# Reshaping a nanobody against a bacterial dehydratase

The target is a putative bacterial pterin-4-alpha-carbinolamine dehydratase: MGTLDHLKCEACSVNAHRLSADEIASLMPDVPHWELIEDGTIQKLKRVFRTDNFIQSIALTNAIAEQAEKENHHPQLIVEYSSVTVIWWTHKIHGLHKNDFIMAYHTSTLYANMAG

The starting binder is a nanobody: QVQLQESGGGLVQPGGSLRLSCIASGRTDSIASMGWFRQVPGKERTFVSGINLRVDATYYVNSVKGRFTISRDRAKNTVYLQMNSLKPEDTAVYYCAAKLPLIEPKYWGQGTQVTVSS

Computed backbone of the complex, before any changes:
Amino acid sequence: MGTLDHLKCEACSVNAHRLSADEIASLMPDVPHWELIEDGTIQKLKRVFRTDNFIQSIALTNAIAEQAEKENHHPQLIVEYSSVTVIWWTHKIHGLHKNDFIMAYHTSTLYANMAG
Amino acid sequence: QVQLQESGGGLVQPGGSLRLSCIASGRTDSIASMGWFRQVPGKERTFVSGINLRVDATYYVNSVKGRFTISRDRAKNTVYLQMNSLKPEDTAVYYCAAKLPLIEPKYWGQGTQVTVSS
């Protein structure tokens, strides 16, 4: 599998598969530095990205927004002076879907390209 | 492609230790993570532990946390699973696996039997 076709989000209905604990565990190694959190009963993926200044924070936010629109899957963003907190989950299923991991992976890639 | 070869299985008493090794060869530059799965007869393989090969971040299922440690030797292209405080319920065939990001493992070793029994 040399192509990135498997890294594209799929349409997600209210009946889409919510990942089990075992499935989540097997995917976590692929999204290092992301934290599995619980907000009430909803599992989410969270990562805080450090930035050098507010302009960089906004630039990262805009890059994430572009990717979110492209994939039609959107995160919670908290933009601060020297950080951007990104939280992925799938609202319709009240938890985590494969799409959330795909977007976390893309988000990490966007940050790495900006910093690099 | 990628070839995986496990070793280190065997028979051990409860409370004992074993160290599994997995040597990766072939075209390994595309592999994002490696890990260990285990299988009891009549059941599906289940994830045990994984390591991201770029940053060495590790992950464990709850049932093995504190007892098992995954690590790797970059120079030898080898991933290890140190299994301490072994219990009879750890008895299984252990498989080394390697995968591209966010997909099911594509490459598997042959499996190595771990038996924990008095």

The site spans the target's helical stretch from Asp22 to Asp30, nearby Pro32, a helix bearing Phe101, Ile102 and Tyr105, and the N-terminal region. Numbering runs sequentially along each chain, without an antibody scheme.

All structures and binding effects here are computed predictions, not measurements. Each design mutates the best nanobody so far, the incumbent, and is compared with it.

## The loops around target Asp30

Q: What happens with valine in place of Ser33 in CDR1 and leucine in place of Pro101 in CDR3?

A: The pair is expected to enhance affinity greatly and becomes the incumbent. Ser33 hydrogen-bonds to target Asp30, whereas valine rests against Pro29 and Asp30. Leu101 keeps proline's contacts with target His6 and Tyr105 and adds Asp30, while framework Phe47 gains a backbone hydrogen bond to target Asp22. Better nonpolar coverage may explain the gain, though neither mutation is tested alone.

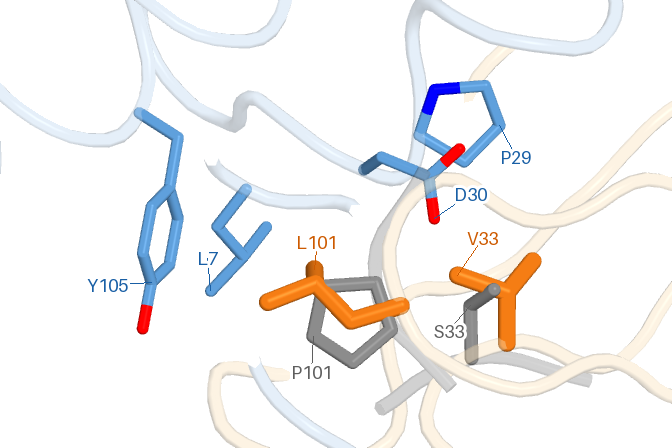
Val33 and Leu101 near Pro29, Asp30 and Tyr105, with old side chains gray, new ones orange and target residues blue. These views use one predicted model apiece and draw its polar contacts as dashes; the description keeps to bonds found in a majority of the models.

Q: What about phenylalanine in place of both Leu100 and Leu102?

A: This is expected to reduce affinity sharply. Position 100 loses its faint contact with target Asp30. Leu102 nestles among target Leu7, Asp30, Phe101, Ile102 and Tyr105; the ring reaches Val31 but loses Ile102 and a backbone hydrogen bond to Lys98.

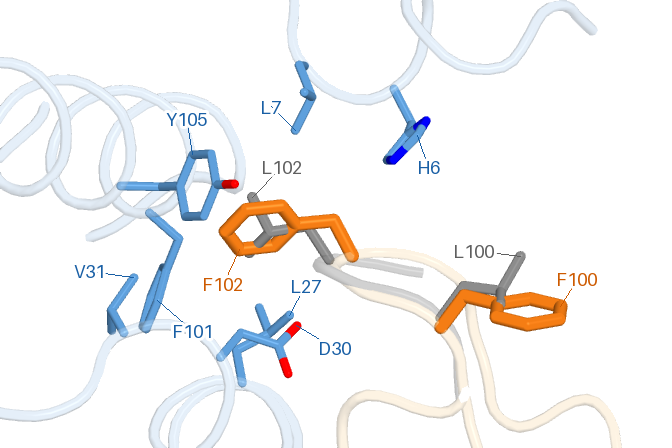
Phe100 and Phe102 with target Leu7, Asp30, Val31 and Phe101.

Q: In CDR2, how do phenylalanine in place of Gly50 and leucine in place of Asn52 fare?

A: They are expected to reduce affinity greatly, and no reliable binding arrangement emerges. Gly50 grazes target Pro29, so a ring may not fit. Leucine also cannot reproduce Asn52's hydrogen bond to that proline's backbone.

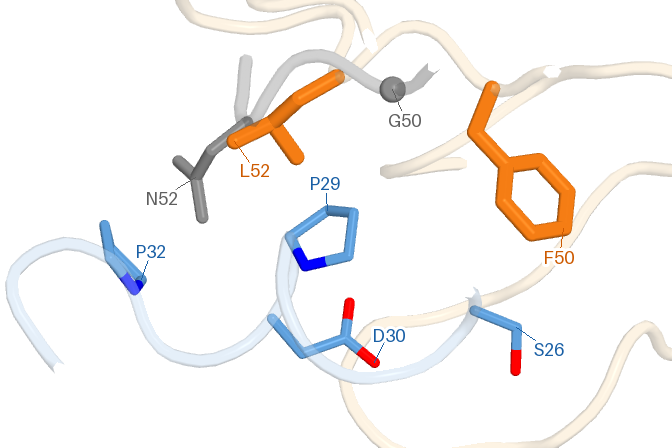
Phe50 and Leu52 with target Pro29 and Pro32.

Q: And histidine in place of Lys99, with lysine in place of Leu102?

A: Expect a large reduction in affinity. Histidine trades Lys99's salt bridge with target Asp30 for a hydrogen bond, and Lys102 retains only target Leu7. A charge probably suits this largely hydrophobic pocket poorly.

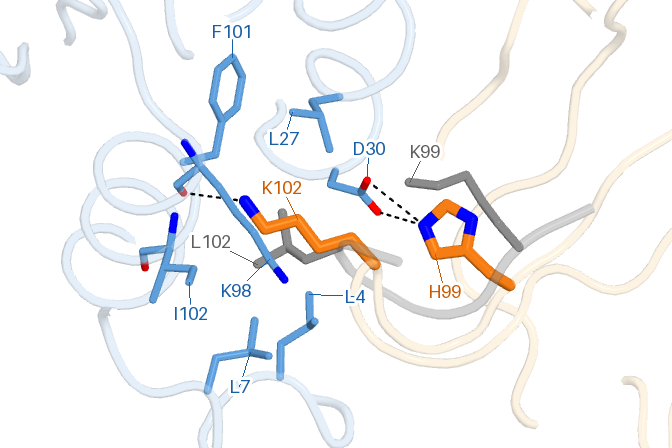
His99 and Lys102 with target Leu7, Asp30 and Phe101.

Q: What does phenylalanine in place of Leu102 do alone?

A: It is expected to reduce affinity greatly. The ring keeps leucine's partners and adds target Val31, but the nanobody's Phe47 loses its bond to target Asp22. Local contacts do not explain the drop; perhaps the bulkier side chain shifts the whole nanobody.

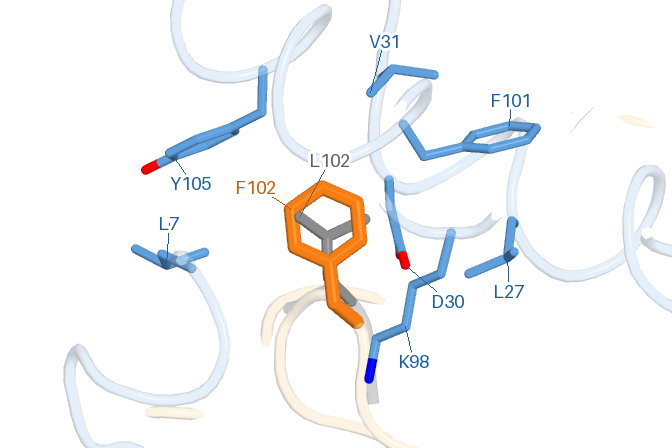
Phe102 among target Leu7, Val31, Phe101 and Tyr105.

## The face over target Pro29

Q: How does leucine in place of Tyr59 fare with tyrosine in place of Leu101?

A: The combination is expected to reduce affinity steeply, leaving the complex uncertain. In the incumbent, CDR2's Tyr59 covers target Met28 and Pro29, while Leu101 meets Asp30 and Tyr105. Lost coverage at one position or crowding at the other could be responsible.

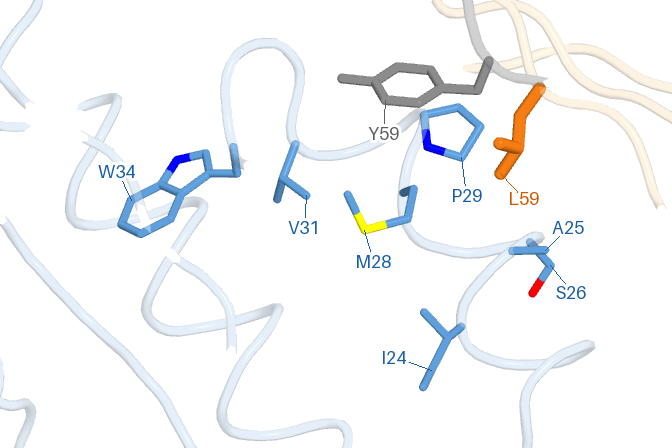
Leu59 with target Ala25, Met28 and Pro29.

Q: What follows from lysine in place of Gly50?

A: This single mutation is expected to reduce affinity greatly. No dependable placement is found, suggesting that glycine's light touch on target Pro29 reflects a gap too tight for a long side chain.

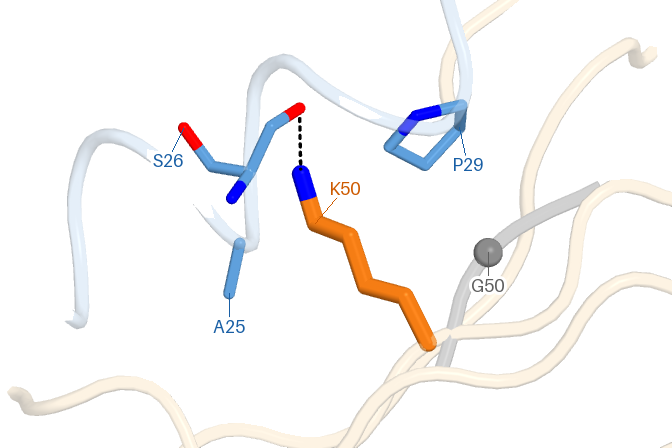
Lys50 with target Ala25, Ser26 and Pro29.

## The rim and the CDR3 pocket

Q: What about phenylalanine in place of Leu100 and valine in place of Ile103?

A: These are expected to enhance affinity, making a new incumbent. Position 100 still only brushes target Asp30, and position 103 still leans on His6, so the contacts leave the gain unexplained.

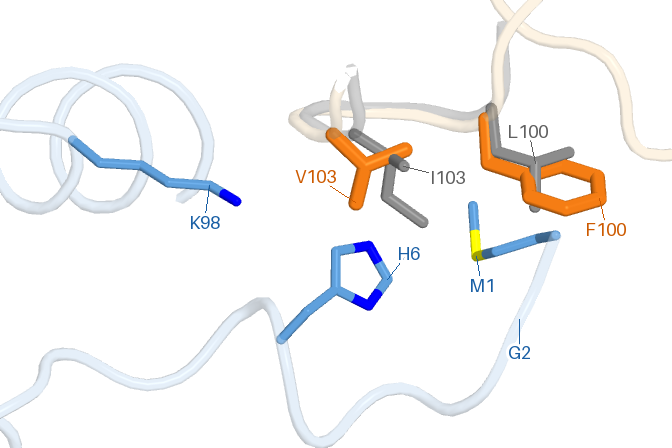
Phe100 and Val103 with target Met1, His6 and Lys98.

Q: Does alanine in place of Val55 matter?

A: Affinity is expected to stay about level, and the incumbent stands. Both side chains meet target Pro32, so the smaller one apparently suffices.

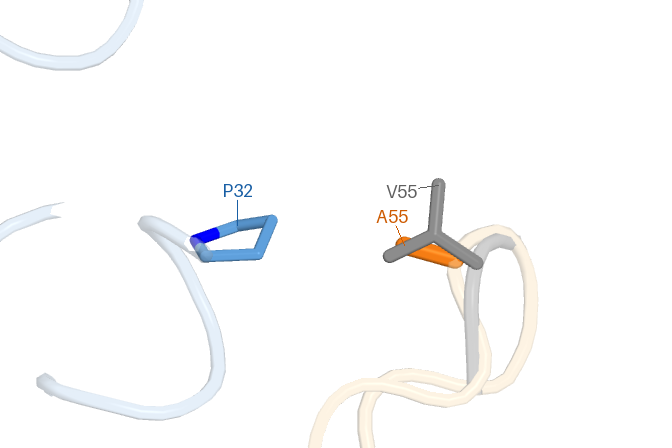
Ala55 beside target Pro32.

Q: How about aspartate in place of Ser30 in CDR1, with phenylalanine in place of Leu102?

A: Together they are expected to reduce affinity heavily. Ser30's hydrogen bond to the target's Met1 backbone disappears, and Phe102 gives up target Ile102 and Lys98 while reaching Val31. That ring's showing on its own suggests it could account for the drop.

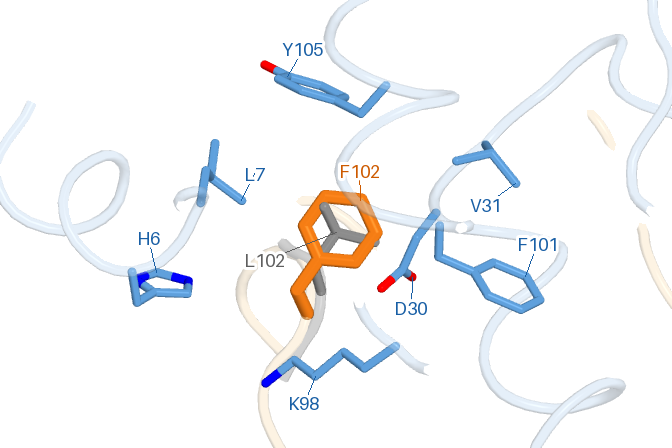
Phe102 with target Asp30, Val31, Lys98 and Phe101.

Q: And methionine in place of Asn52, with histidine in place of Leu102?

A: Again the mutations are expected to reduce affinity greatly, with no trustworthy docking. Methionine forfeits Asn52's bond to target Pro29, and histidine brings a polar ring to leucine's pocket. Either might contribute.

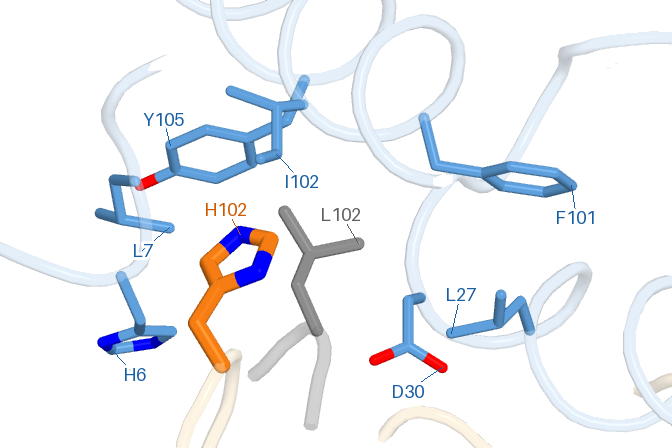
His102, with the variant laid onto the earlier design's pose, near target Leu7, Phe101 and Tyr105.

Q: What comes of methionine in place of Ser30 and phenylalanine in place of Tyr59?

A: The design is expected to reduce affinity. The bond to target Met1 is lost, while the ring at 59 keeps Met28 and Pro29 but exchanges Ala25 for Pro32. Either missing hydroxyl could matter.

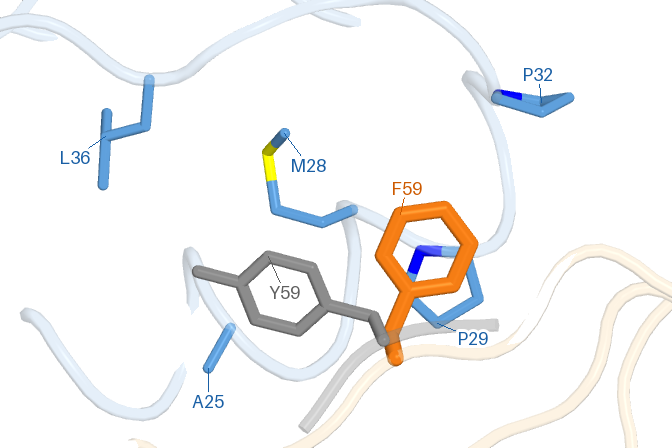
Phe59 with target Ala25, Met28, Pro29 and Pro32.

## Along the helix from target Glu23 to Asp30

Q: What does leucine in place of Glu104 in CDR3 do?

A: It is expected to enhance affinity, and this design takes over as incumbent. Glu104 sits near the like-charged target Glu23; leucine lies against Glu23 and Leu27, plausibly replacing repulsion with nonpolar contact. The nanobody's Thr46 and Pro105 also reach target Asp22 and Ser26, although Val33 loses target Asp30 and Leu102 its bond to Lys98.

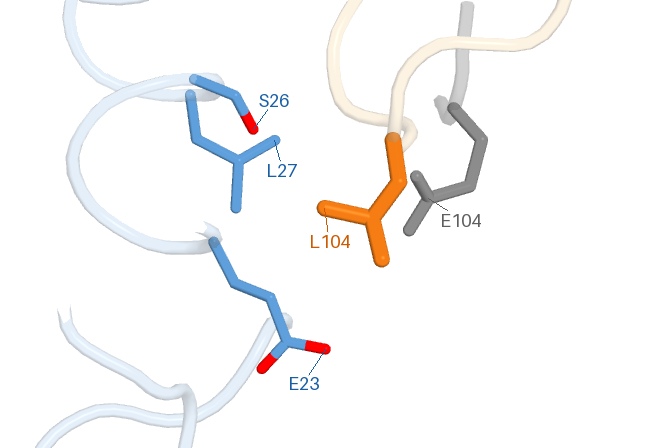
Leu104 with target Glu23, Ser26 and Leu27.

Q: How do tyrosine in place of Gly50 and isoleucine in place of Leu102 fare?

A: They are expected to reduce affinity severely, and the binding mode becomes unclear. Tyrosine probably crowds target Pro29, and isoleucine's earlier branching may suit the pocket by target Phe101 less well. Their effects cannot be separated.

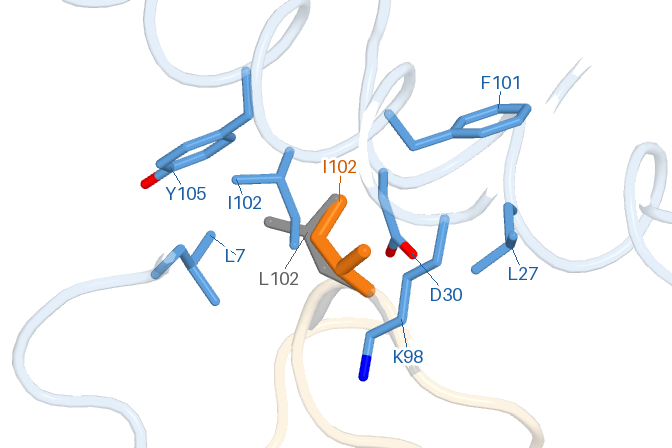
Ile102 with target Asp30, Phe101, Ile102 and Tyr105.

Q: What about arginine in place of Lys99 and methionine in place of Leu104?

A: Little change in affinity is expected, so neither is kept. Arginine preserves the salt bridge to target Asp30 and adds Leu27 and a hydrogen bond to the Ser26 backbone. Methionine keeps leucine's partners, but the nanobody's Thr46 and Pro105 lose theirs, perhaps offsetting any benefit.

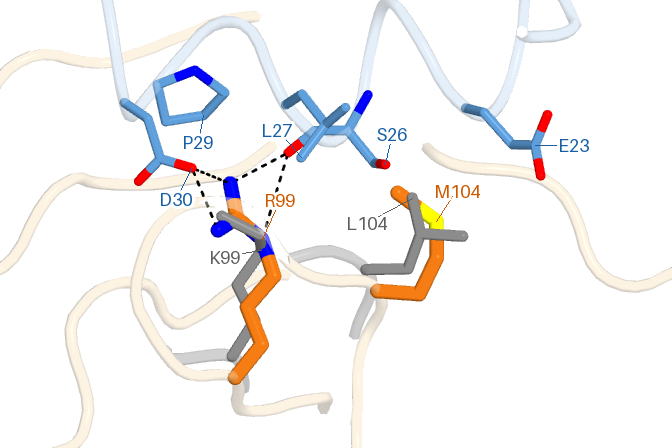
Arg99 and Met104 with target Glu23, Ser26, Leu27 and Asp30.

## Between target Pro29 and Tyr105

Q: What happens with arginine in place of Gly50 and isoleucine in place of Leu101?

A: This pairing is expected to reduce affinity greatly and yields no convincing complex. Arginine likely overfills the gap at target Pro29, obscuring whether isoleucine could take over Leu101's contacts with target Asp30 and Tyr105.

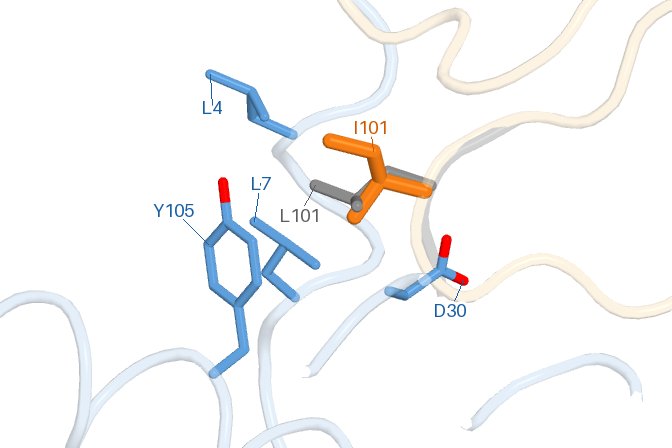
Ile101 with target Leu7, Asp30 and Tyr105.

Q: And lysine in place of Arg54 in CDR2?

A: The swap is expected to leave affinity essentially unchanged and is not adopted. Arg54 only skims target Tyr105 and lysine has no lasting partner, suggesting a peripheral position.

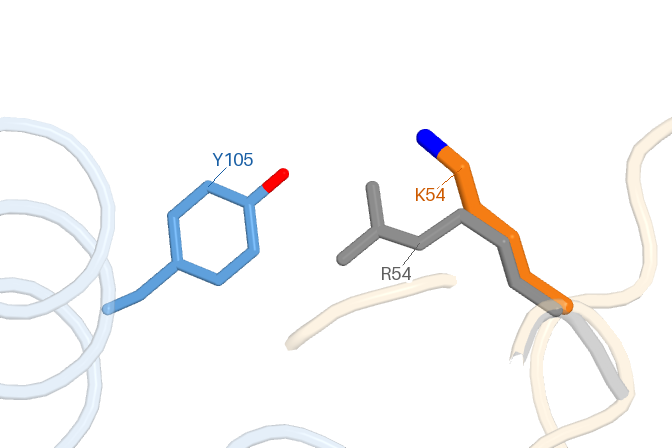
Lys54 with target Tyr105.

Q: What about tryptophan in place of Val33 and aspartate in place of Arg54?

A: Expected affinity is about the same, and the incumbent remains. Tryptophan keeps target Pro29 and hydrogen-bonds to the Ser26 backbone, while Asp54 makes no steady contact. The nanobody's Asn52 switches its bond from target Pro29 to Asp30, and Leu102 loses target Ile102, so gains and losses may cancel.

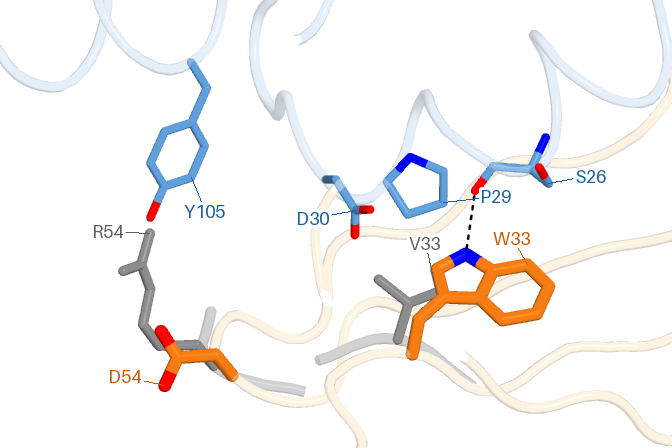
Trp33 and Asp54 with target Ser26, Pro29, Asp30 and Tyr105.

## The whole interface

The best design carries Val33, Phe100, Leu101, Val103 and Leu104. It has a confidently modelled interface and is expected to enhance affinity greatly over the start.

Its sequence is: QVQLQESGGGLVQPGGSLRLSCIASGRTDSIAVMGWFRQVPGKERTFVSGINLRVDATYYVNSVKGRFTISRDRAKNTVYLQMNSLKPEDTAVYYCAAKFLLVLPKYWGQGTQVTVSS

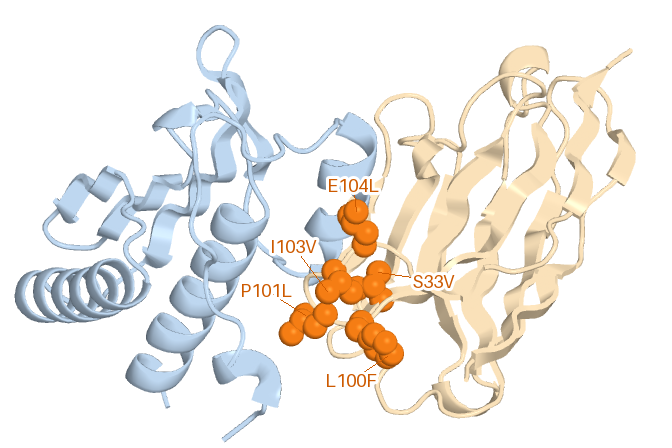
The final complex, with the target pale blue, the binder pale orange and side chains that differ from the start as orange spheres.

The predictions favor leucine at nanobody position 102, tucked against target Phe101, Ile102 and Tyr105, with Leu101 alongside and lysine or arginine at 99 pairing with target Asp30. Around target Pro29, they favor glycine at 50, hydrogen-bonding Asn52, Tyr59 and a hydrophobic residue at 33. Framework Phe47 covers target Asp22, Ala25 and Ser26, while position 104 prefers a nonpolar chain against target Glu23 and Leu27. Nanobody positions 54 and 55 appear tolerant.

The predictions argue against bulk at 50, an acid at 104 and replacing Leu102, though only phenylalanine is tested there alone. As that ring shows, touching more of the target need not improve predicted affinity.